# Substitutions in a minibinder against a xylose isomerase-like TIM barrel protein

The starting design is an 89-residue helical minibinder that rests its third and fourth helices, and the loop leading into the third, against a xylose isomerase-like TIM barrel domain-containing protein from Bacillota. Every structure here is a prediction, and every outcome is inferred from those models rather than measured.

Target sequence: MIQIPVGLQLFSVREALAKDFAGTLQSIADIGYQNIEFAFHNIREDGTFEVDYTAAELKAMMDKLGLQVVTSHVAYHPNLDLDAVIRYNAEIGSKGIVMPCAFFRDREDAVELAKWLNASGRKSKEAGIQFYFHNHFHEFQEFDGQTIMDILLEHTDPELVQIEFDTFWALRGGVDPIAFMDKYGSRIGLLHQKDLAPSANPVNLLEKVSGHLTDEVVFSAANQEDFTEIGAGVMDIPSILKKAEELGTVQYIIVEQDQTVKGELASVKESFDNIQRLLAQ

Starting binder: SRLRRLLERIARELRRRYGDSVRELLAALRDAMAAADRGRLRTSAGIWDVMSALFKAVGRIPDPRAKEEASEKVSGFYHAWLDNAQGVD

Here is the predicted structure of the unmutated complex.
Amino acid sequence: MIQIPVGLQLFSVREALAKDFAGTLQSIADIGYQNIEFAFHNIREDGTFEVDYTAAELKAMMDKLGLQVVTSHVAYHPNLDLDAVIRYNAEIGSKGIVMPCAFFRDREDAVELAKWLNASGRKSKEAGIQFYFHNHFHEFQEFDGQTIMDILLEHTDPELVQIEFDTFWALRGGVDPIAFMDKYGSRIGLLHQKDLAPSANPVNLLEKVSGHLTDEVVFSAANQEDFTEIGAGVMDIPSILKKAEELGTVQYIIVEQDQTVKGELASVKESFDNIQRLLAQ
Amino acid sequence: SRLRRLLERIARELRRRYGDSVRELLAALRDAMAAADRGRLRTSAGIWDVMSALFKAVGRIPDPRAKEEASEKVSGFYHAWLDNAQGVD
Repeated sequence: MIQIPVGLQLFSVREALAKDFAGTLQSIADIGYQNIEFAFHNIREDGTFEVDYTAAELKAMMDKLGLQVVTSHVAYHPNLDLDAVIRYNAEIGSKGIVMPCAFFRDREDAVELAKWLNASGRKSKEAGIQFYFHNHFHEFQEFDGQTIMDILLEHTDPELVQIEFDTFWALRGGVDPIAFMDKYGSRIGLLHQKDLAPSANPVNLLEKVSGHLTDEVVFSAANQEDFTEIGAGVMDIPSILKKAEELGTVQYIIVEQDQTVKGELASVKESFDNIQRLLAQ
Repeated sequence: SRLRRLLERIARELRRRYGDSVRELLAALRDAMAAADRGRLRTSAGIWDVMSALFKAVGRIPDPRAKEEASEKVSGFYHAWLDNAQGVD
């Protein structure tokens, strides 16, 4: 029995949340989730951090339902009011802030991002909040024999910057998730777990690329039908979960499903039931 | 907003030049404008959804010339979004 707690990235239920925020949170709690990764902060064009709910309002909603926000994703902005982001996260009880996406023309872009991540990690750490980078598949393209992930991990301080490792996107970048976890396990504080439909082809999306990866390729490469519920796909999730336990560094396994044909709440319920069963083995 | 007006401009230009061959992209641009009106372009989740929908619609354009121009304009919108987010003009 694996004791790592399960969370849910709310992107998975973004349409339901837009229709009925409080009712959707109630449904998530009724399914059995207790840990939430939040994703609905706003960043103004000048870098000002803007929220739909005050920290007090969100905390009250979460407390009433027995839910806690354990991390939140925030969009990159060079002038981001990081102090406001940190205050908001501290007030709602969140222990992590995640930068979910970046794009890279060359090795220098990765080194520059690493500097920004270190600075942000240092400021967040002063408030007891861990800063993370979350990968997609394109971070496994190489510049001069190193992946972007290799460069980021080489140029960031482990105490300041950790990884929210997305095993689905690593696989879709041509990397065995277990091999990455063997190599960089000490850097992995969070997992994102999805599952890959049997019909997904190619599995390695970098095979579709004949030059520099552009944002167009990253946004459009995966098809809606490539995503399925945990346990319904072809990923070796039992081995990933066992590796996460062996590492001892993974604080949460966060369920995410980007696209659904069954309906958002039905999908995250199926994934919850399946991942709990797998963890109980 | 500046980004909403850019989406409108892209839609008008592509409609004028290519008509029915960009029909799906025009629908996605309308959805993107609605997302902008609701403030959704300001979050990582919102921009991801918008850009994914736009680029997938570009991929379905049958005319190669229309597809290439649409791709450039949609990418230009994303870079304009990045520039606004970065505090540059």

In the binder's loop, Arg42 forms a salt bridge with target Glu50. Along helix 3, binder Asp49 pairs with target Arg14, while Trp48, Met51 and Phe55 gather around target Phe219, joined by Tyr78 from helix 4. At the end of that helix, binder Ala85 and Gln86 meet the target loop carrying His77. Substitutions are always in the binder, and each mutant is compared with its template, the best design up to that point.

1. With p.Tyr78Lys, predicted binding is essentially unchanged. The tyrosine lies against target Phe103, Asp215 and Phe219; the lysine gives up both aromatic neighbours and forms a salt bridge with Asp215. The charge pair may offset the lost packing in this pose. The starting design remains the template.

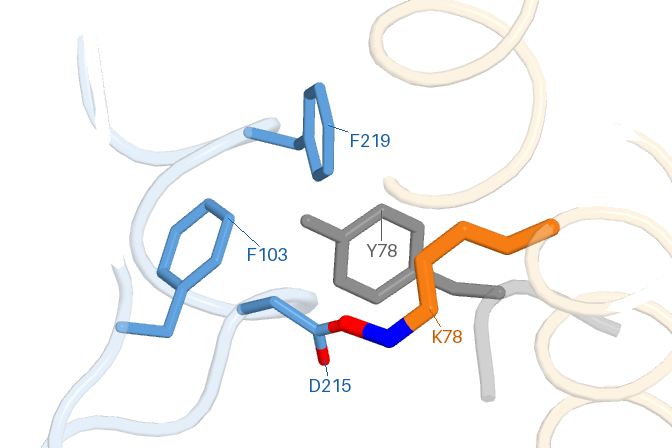
The p.Tyr78Lys site, with the old side chain in gray, the new one in orange, and target Phe103, Asp215 and Phe219 in blue. Throughout, dashed lines are the polar contacts of just the one model drawn; the text follows the consensus of the predictions, so the two can differ.

2. Combining p.Val58Thr and p.Tyr78Ile gives a predicted loss. In the template, binder Val58 only grazes target Glu216, whereas Tyr78 is well engaged. The mutant cannot be placed reliably, so the cost could come from the missing ring, the more polar threonine, or both.

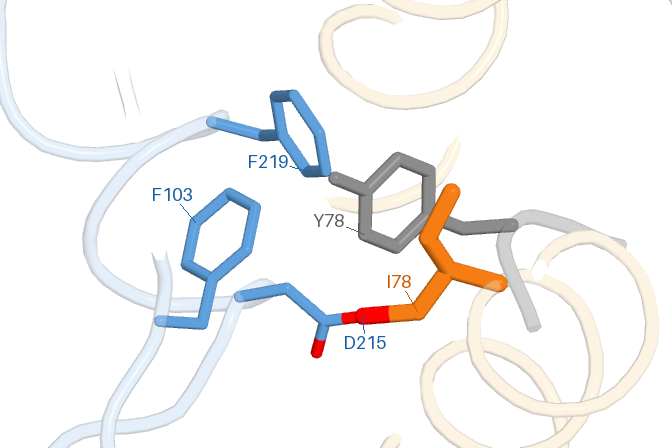
The p.Tyr78Ile substitution beside target Phe103, Asp215 and Phe219.

3. The pair p.Lys56Glu and p.Gly87Lys leaves the prediction about level. Binder Lys56 hydrogen-bonds to the backbone of target Ser220 and Ala222, bonds the glutamate does not keep, and the new Lys87 merely brushes target Glu45. The pose shifts, with binder Arg42 leaving target Asn42 and Ile43. Nothing in the contacts shows what compensates, and neither substitution is kept.

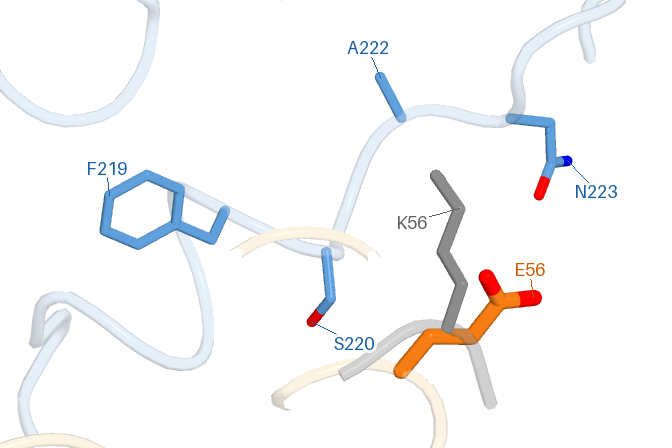
The p.Lys56Glu substitution with target Phe219, Ser220, Ala222 and Asn223.

4. Next, p.Phe55Val produces a predicted loss. The phenylalanine rests on target Glu216 and Phe219, and with valine there is no dependable pose. A short, branched side chain probably cannot reach the same surface, and it is also less suited to a helix.

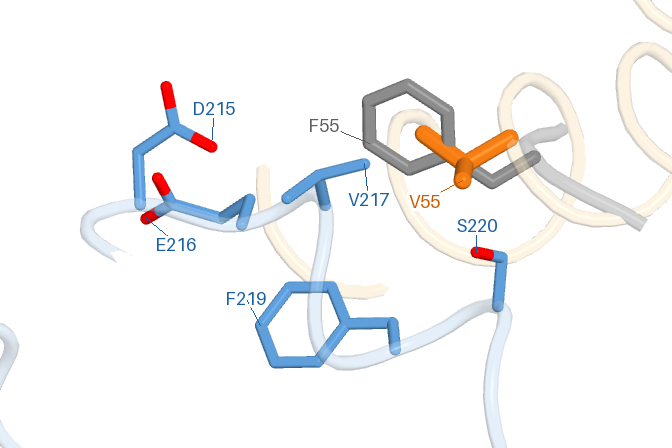
The p.Phe55Val substitution facing target Asp215, Glu216, Phe219 and Ser220.

5. Together, p.Ile10Ala and p.Leu14His bring a large predicted gain. Both lie in helix 1, without persistent target contact before or after, yet the binder settles differently. Its Arg40 now reaches target Ala18, its Thr43 meets target Glu50, and its Arg42 leaves target Asn42 and Ile43 and pairs with Asp52. Binder Trp48 also loses target His136. Altered packing within the binder may be repositioning the interface, though the two contributions cannot be separated. This mutant becomes the template.

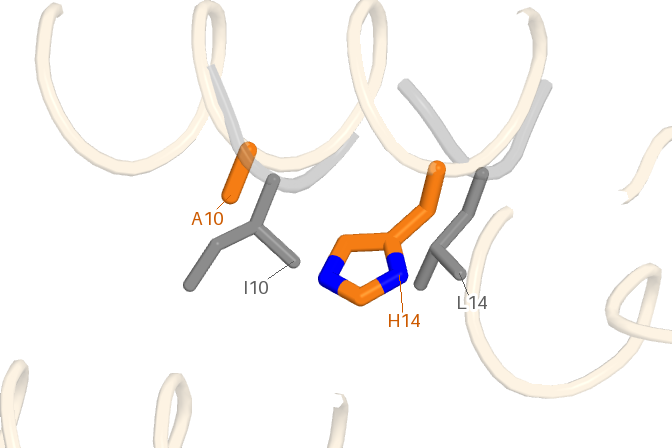
The p.Ile10Ala and p.Leu14His substitutions, with no target residue near enough to draw.

6. On the new template, p.Trp48Phe causes a large predicted loss. Tryptophan spans target Phe11, Phe40, Cys101 and Phe219, while phenylalanine reaches only Phe11 and Phe219. The backbone hydrogen bond from binder Leu82 to target His77 also goes. This hydrophobic pocket appears to need the breadth of the indole.

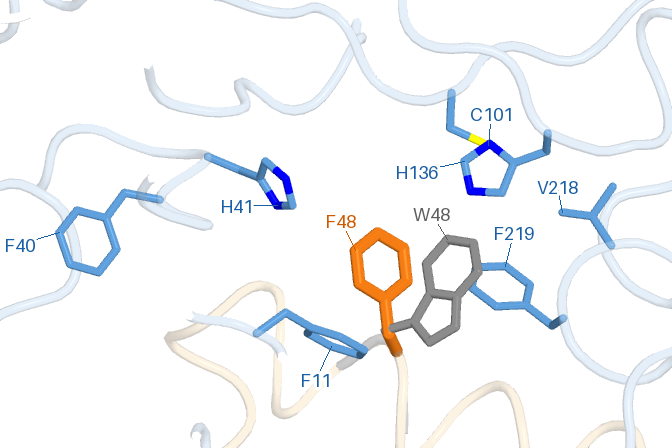
The p.Trp48Phe substitution among target Phe11, Phe40, Cys101 and Phe219.

7. The mutant carrying p.Arg42Gln and p.Phe55Met shows a large predicted loss. Binder Arg42, although close to the like charge of target Arg44, has a salt bridge to Asp52 that neutral glutamine cannot make. Methionine replaces a flat ring lying on target Asp215, Glu216 and Phe219 with a flexible chain. Either could matter, and the mutant has no trustworthy pose to inspect.

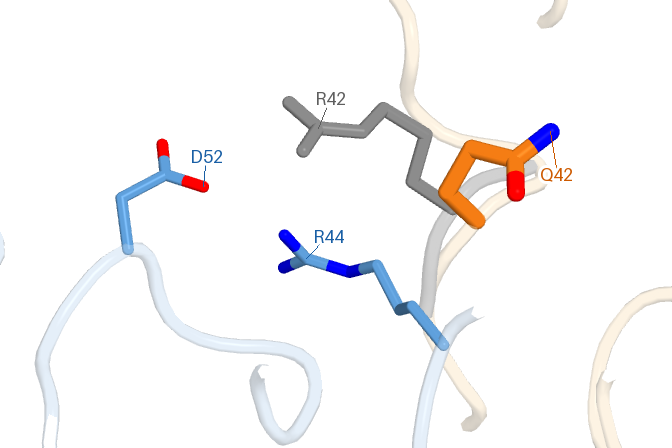
The p.Arg42Gln substitution, laid onto the template's pose, near target Arg44 and Asp52.

8. At the start of helix 3, p.Ser44Glu leads to a large predicted loss. The serine touches target Phe40 and hydrogen-bonds to Glu50 through both backbone and side chain. Glutamate loses these and lies against target Pro100, plausibly because a longer, acidic side chain is unwelcome beside Glu50. Binder Arg42 picks up a salt bridge to Glu50, but Arg40 and Thr43 lose packing contacts.

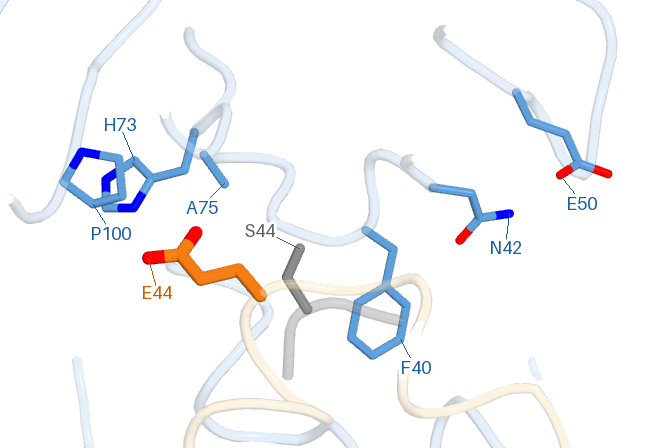
The p.Ser44Glu substitution with target Phe40, Glu50 and Pro100.

9. For p.Met51Phe, the result is a predicted loss. Both side chains contact target Phe219, so the ring finds no new partner. Elsewhere, binder His79 gains a hydrogen bond to target Asp215, while binder Arg40 and Leu82 let go of target Ala18 and His77. The stiffer ring may nudge the binder out of position.

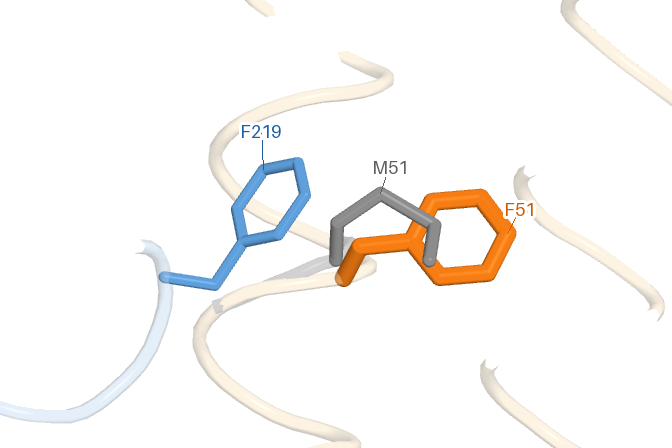
The p.Met51Phe substitution against target Phe219.

10. Tried again on the current template, p.Tyr78Lys gives a large predicted loss. Lysine once more trades contact with target Phe219 for a salt bridge to Asp215. This time binder Arg40 moves from target Ala18 to Glu15, binder Thr43 and Phe55 lose target Glu50 and Asp215, and binder Ser75 gains a hydrogen bond to target Glu216. Since the same substitution is neutral in the starting design, its cost seems to depend on how the binder sits.

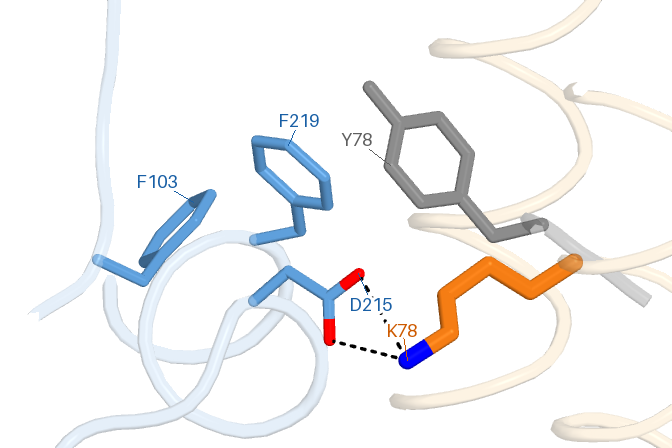
The p.Tyr78Lys substitution alongside target Phe103, Asp215 and Phe219.

11. At the end of helix 4, p.Gln86Phe yields a predicted gain. Glutamine lies only against target His77, whereas phenylalanine nestles among Asn42, Ala75, His77, Asn79 and Leu80, and its backbone hydrogen-bonds to Asn79. Filling this partly nonpolar recess probably outweighs the lost bond between binder Leu82 and target His77. The substitution joins the template.

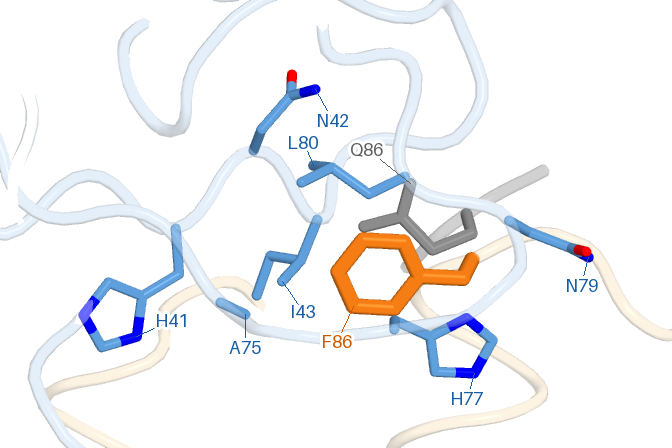
The p.Gln86Phe substitution among target Asn42, Ala75, His77, Asn79 and Leu80.

12. Pairing p.Tyr78Ser with p.Phe86Tyr results in a large predicted loss. Serine removes a ring from target Phe219, and tyrosine adds a hydroxyl that the recess by target His77 may not accommodate. No convincing pose emerges, and neither substitution can be blamed alone.

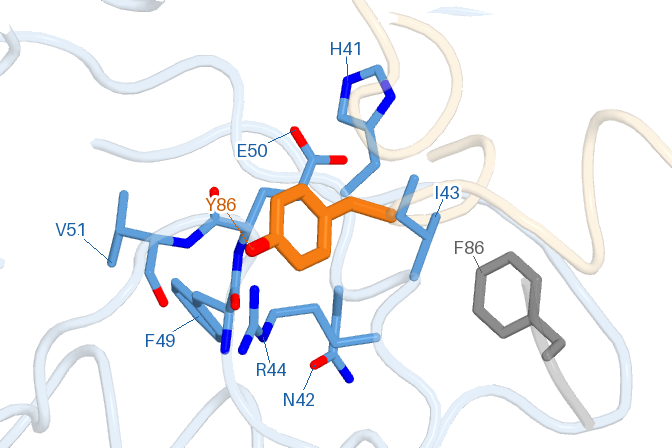
The p.Phe86Tyr substitution, laid onto the template's pose, with target His41, Asn42, Ile43 and Phe49.

13. The conservative p.Leu82Ile delivers a predicted gain. Leucine and isoleucine both just skim target His77, and the only other change is a lost hydrogen bond between binder Ser75 and target Asp215. The contacts do not explain this result. Ile82 is carried forward in the template.

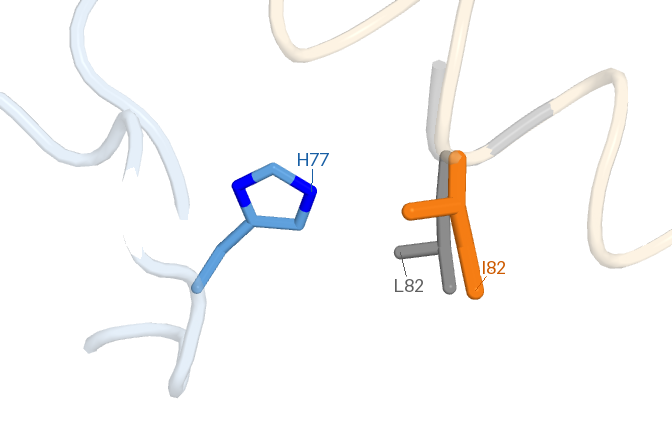
The p.Leu82Ile substitution near target His77.

14. With p.Thr43Ile and p.Ser44Lys comes a large predicted loss. Binder Thr43 has only glancing contact with target Arg44 and Glu50, but binder Ser44 sits against target His41 and hydrogen-bonds to Glu50. The mutant's placement is uncertain. Lysine could complement Glu50 in charge, so size may be the shared problem with the earlier glutamate, although the isoleucine could also be responsible.

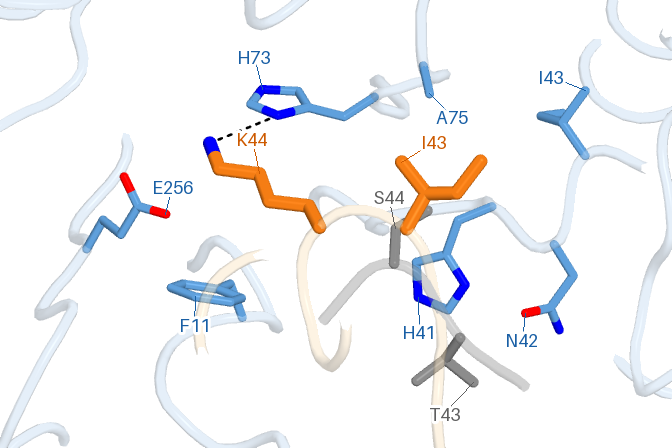
The p.Thr43Ile and p.Ser44Lys substitutions with target Phe11, His41, Asn42 and His73.

15. Back in helix 1, p.Leu7Phe incurs a large predicted loss. Neither side chain holds on to the target. The interface even adds contacts, from binder Ser75 to target Asp215 and from binder Ile82 and Asp83 to target His77, so it offers no explanation. The bulkier ring may disturb the binder's own packing.

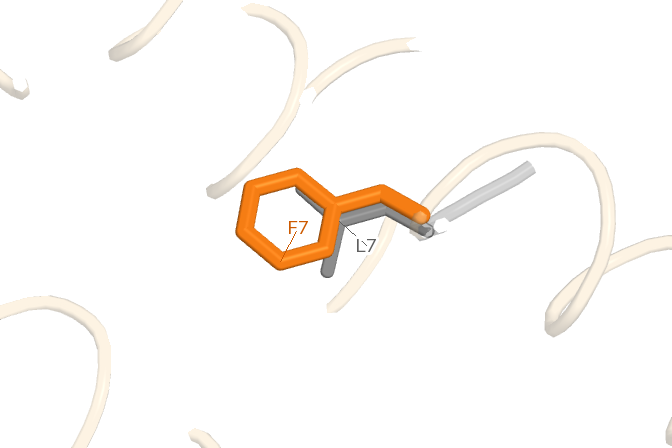
The p.Leu7Phe substitution, with no target residue within drawing range.

16. One position earlier, p.Leu6Arg gives a predicted loss. Again there is no lasting target contact before or after. Replacing a hydrophobic side chain with a charged one may unsettle the helical bundle, but the interface gives no direct evidence.

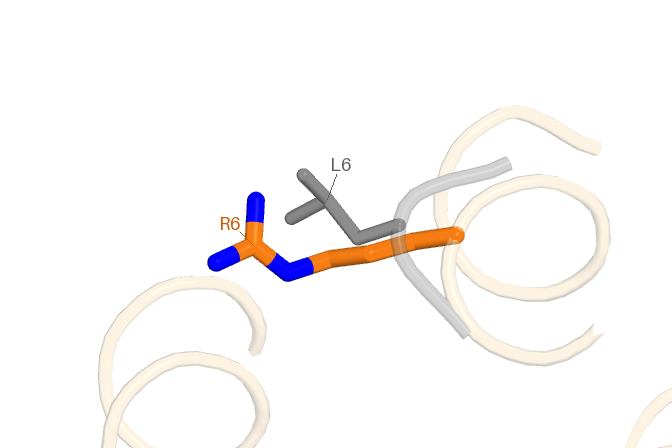
The p.Leu6Arg substitution, with no target residue close enough to show.

The best design is mutant 13, which carries p.Ile10Ala, p.Leu14His, p.Leu82Ile and p.Gln86Phe. It represents a large predicted gain over the start, and its interface is modelled with confidence.

Final binder: SRLRRLLERAAREHRRRYGDSVRELLAALRDAMAAADRGRLRTSAGIWDVMSALFKAVGRIPDPRAKEEASEKVSGFYHAWIDNAFGVD

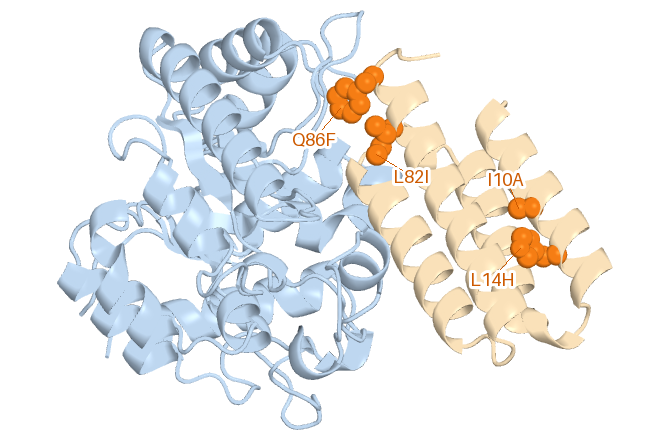
The final complex, with the target in pale blue, the binder in pale orange, and side chains that differ from the start as orange spheres.

The predictions favor a binder that surrounds target Phe219 with large, mostly hydrophobic side chains. On the binder, that means tryptophan at 48, which also reaches target Phe11 and Cys101, flexible methionine at 51, phenylalanine at 55 and, in the final pose, tyrosine at 78. Phenylalanine at binder position 86 adds a second anchor between the target loops bearing Asn42 and His77, and isoleucine is preferred to leucine at 82 for reasons that remain unclear.

Among the polar contacts, the models favor a small hydrogen-bonding serine at binder position 44, facing target Glu50. They also retain salt bridges from binder Arg40, Arg42 and Asp49 to target Glu15, Asp52 and Arg14, respectively, though none is tested alone. Binder Lys56 appears replaceable, at least in the starting design.

The predictions argue against shrinking the binder's rings at 48 and 55, putting phenylalanine at 51, placing a long charged residue at 44, or trading Tyr78 for a salt bridge in the final pose. Away from the interface, they favor keeping Leu6 and Leu7 and adopting Ala10 and His14 together, so helix 1 deserves attention even though it makes no steady contact with the target.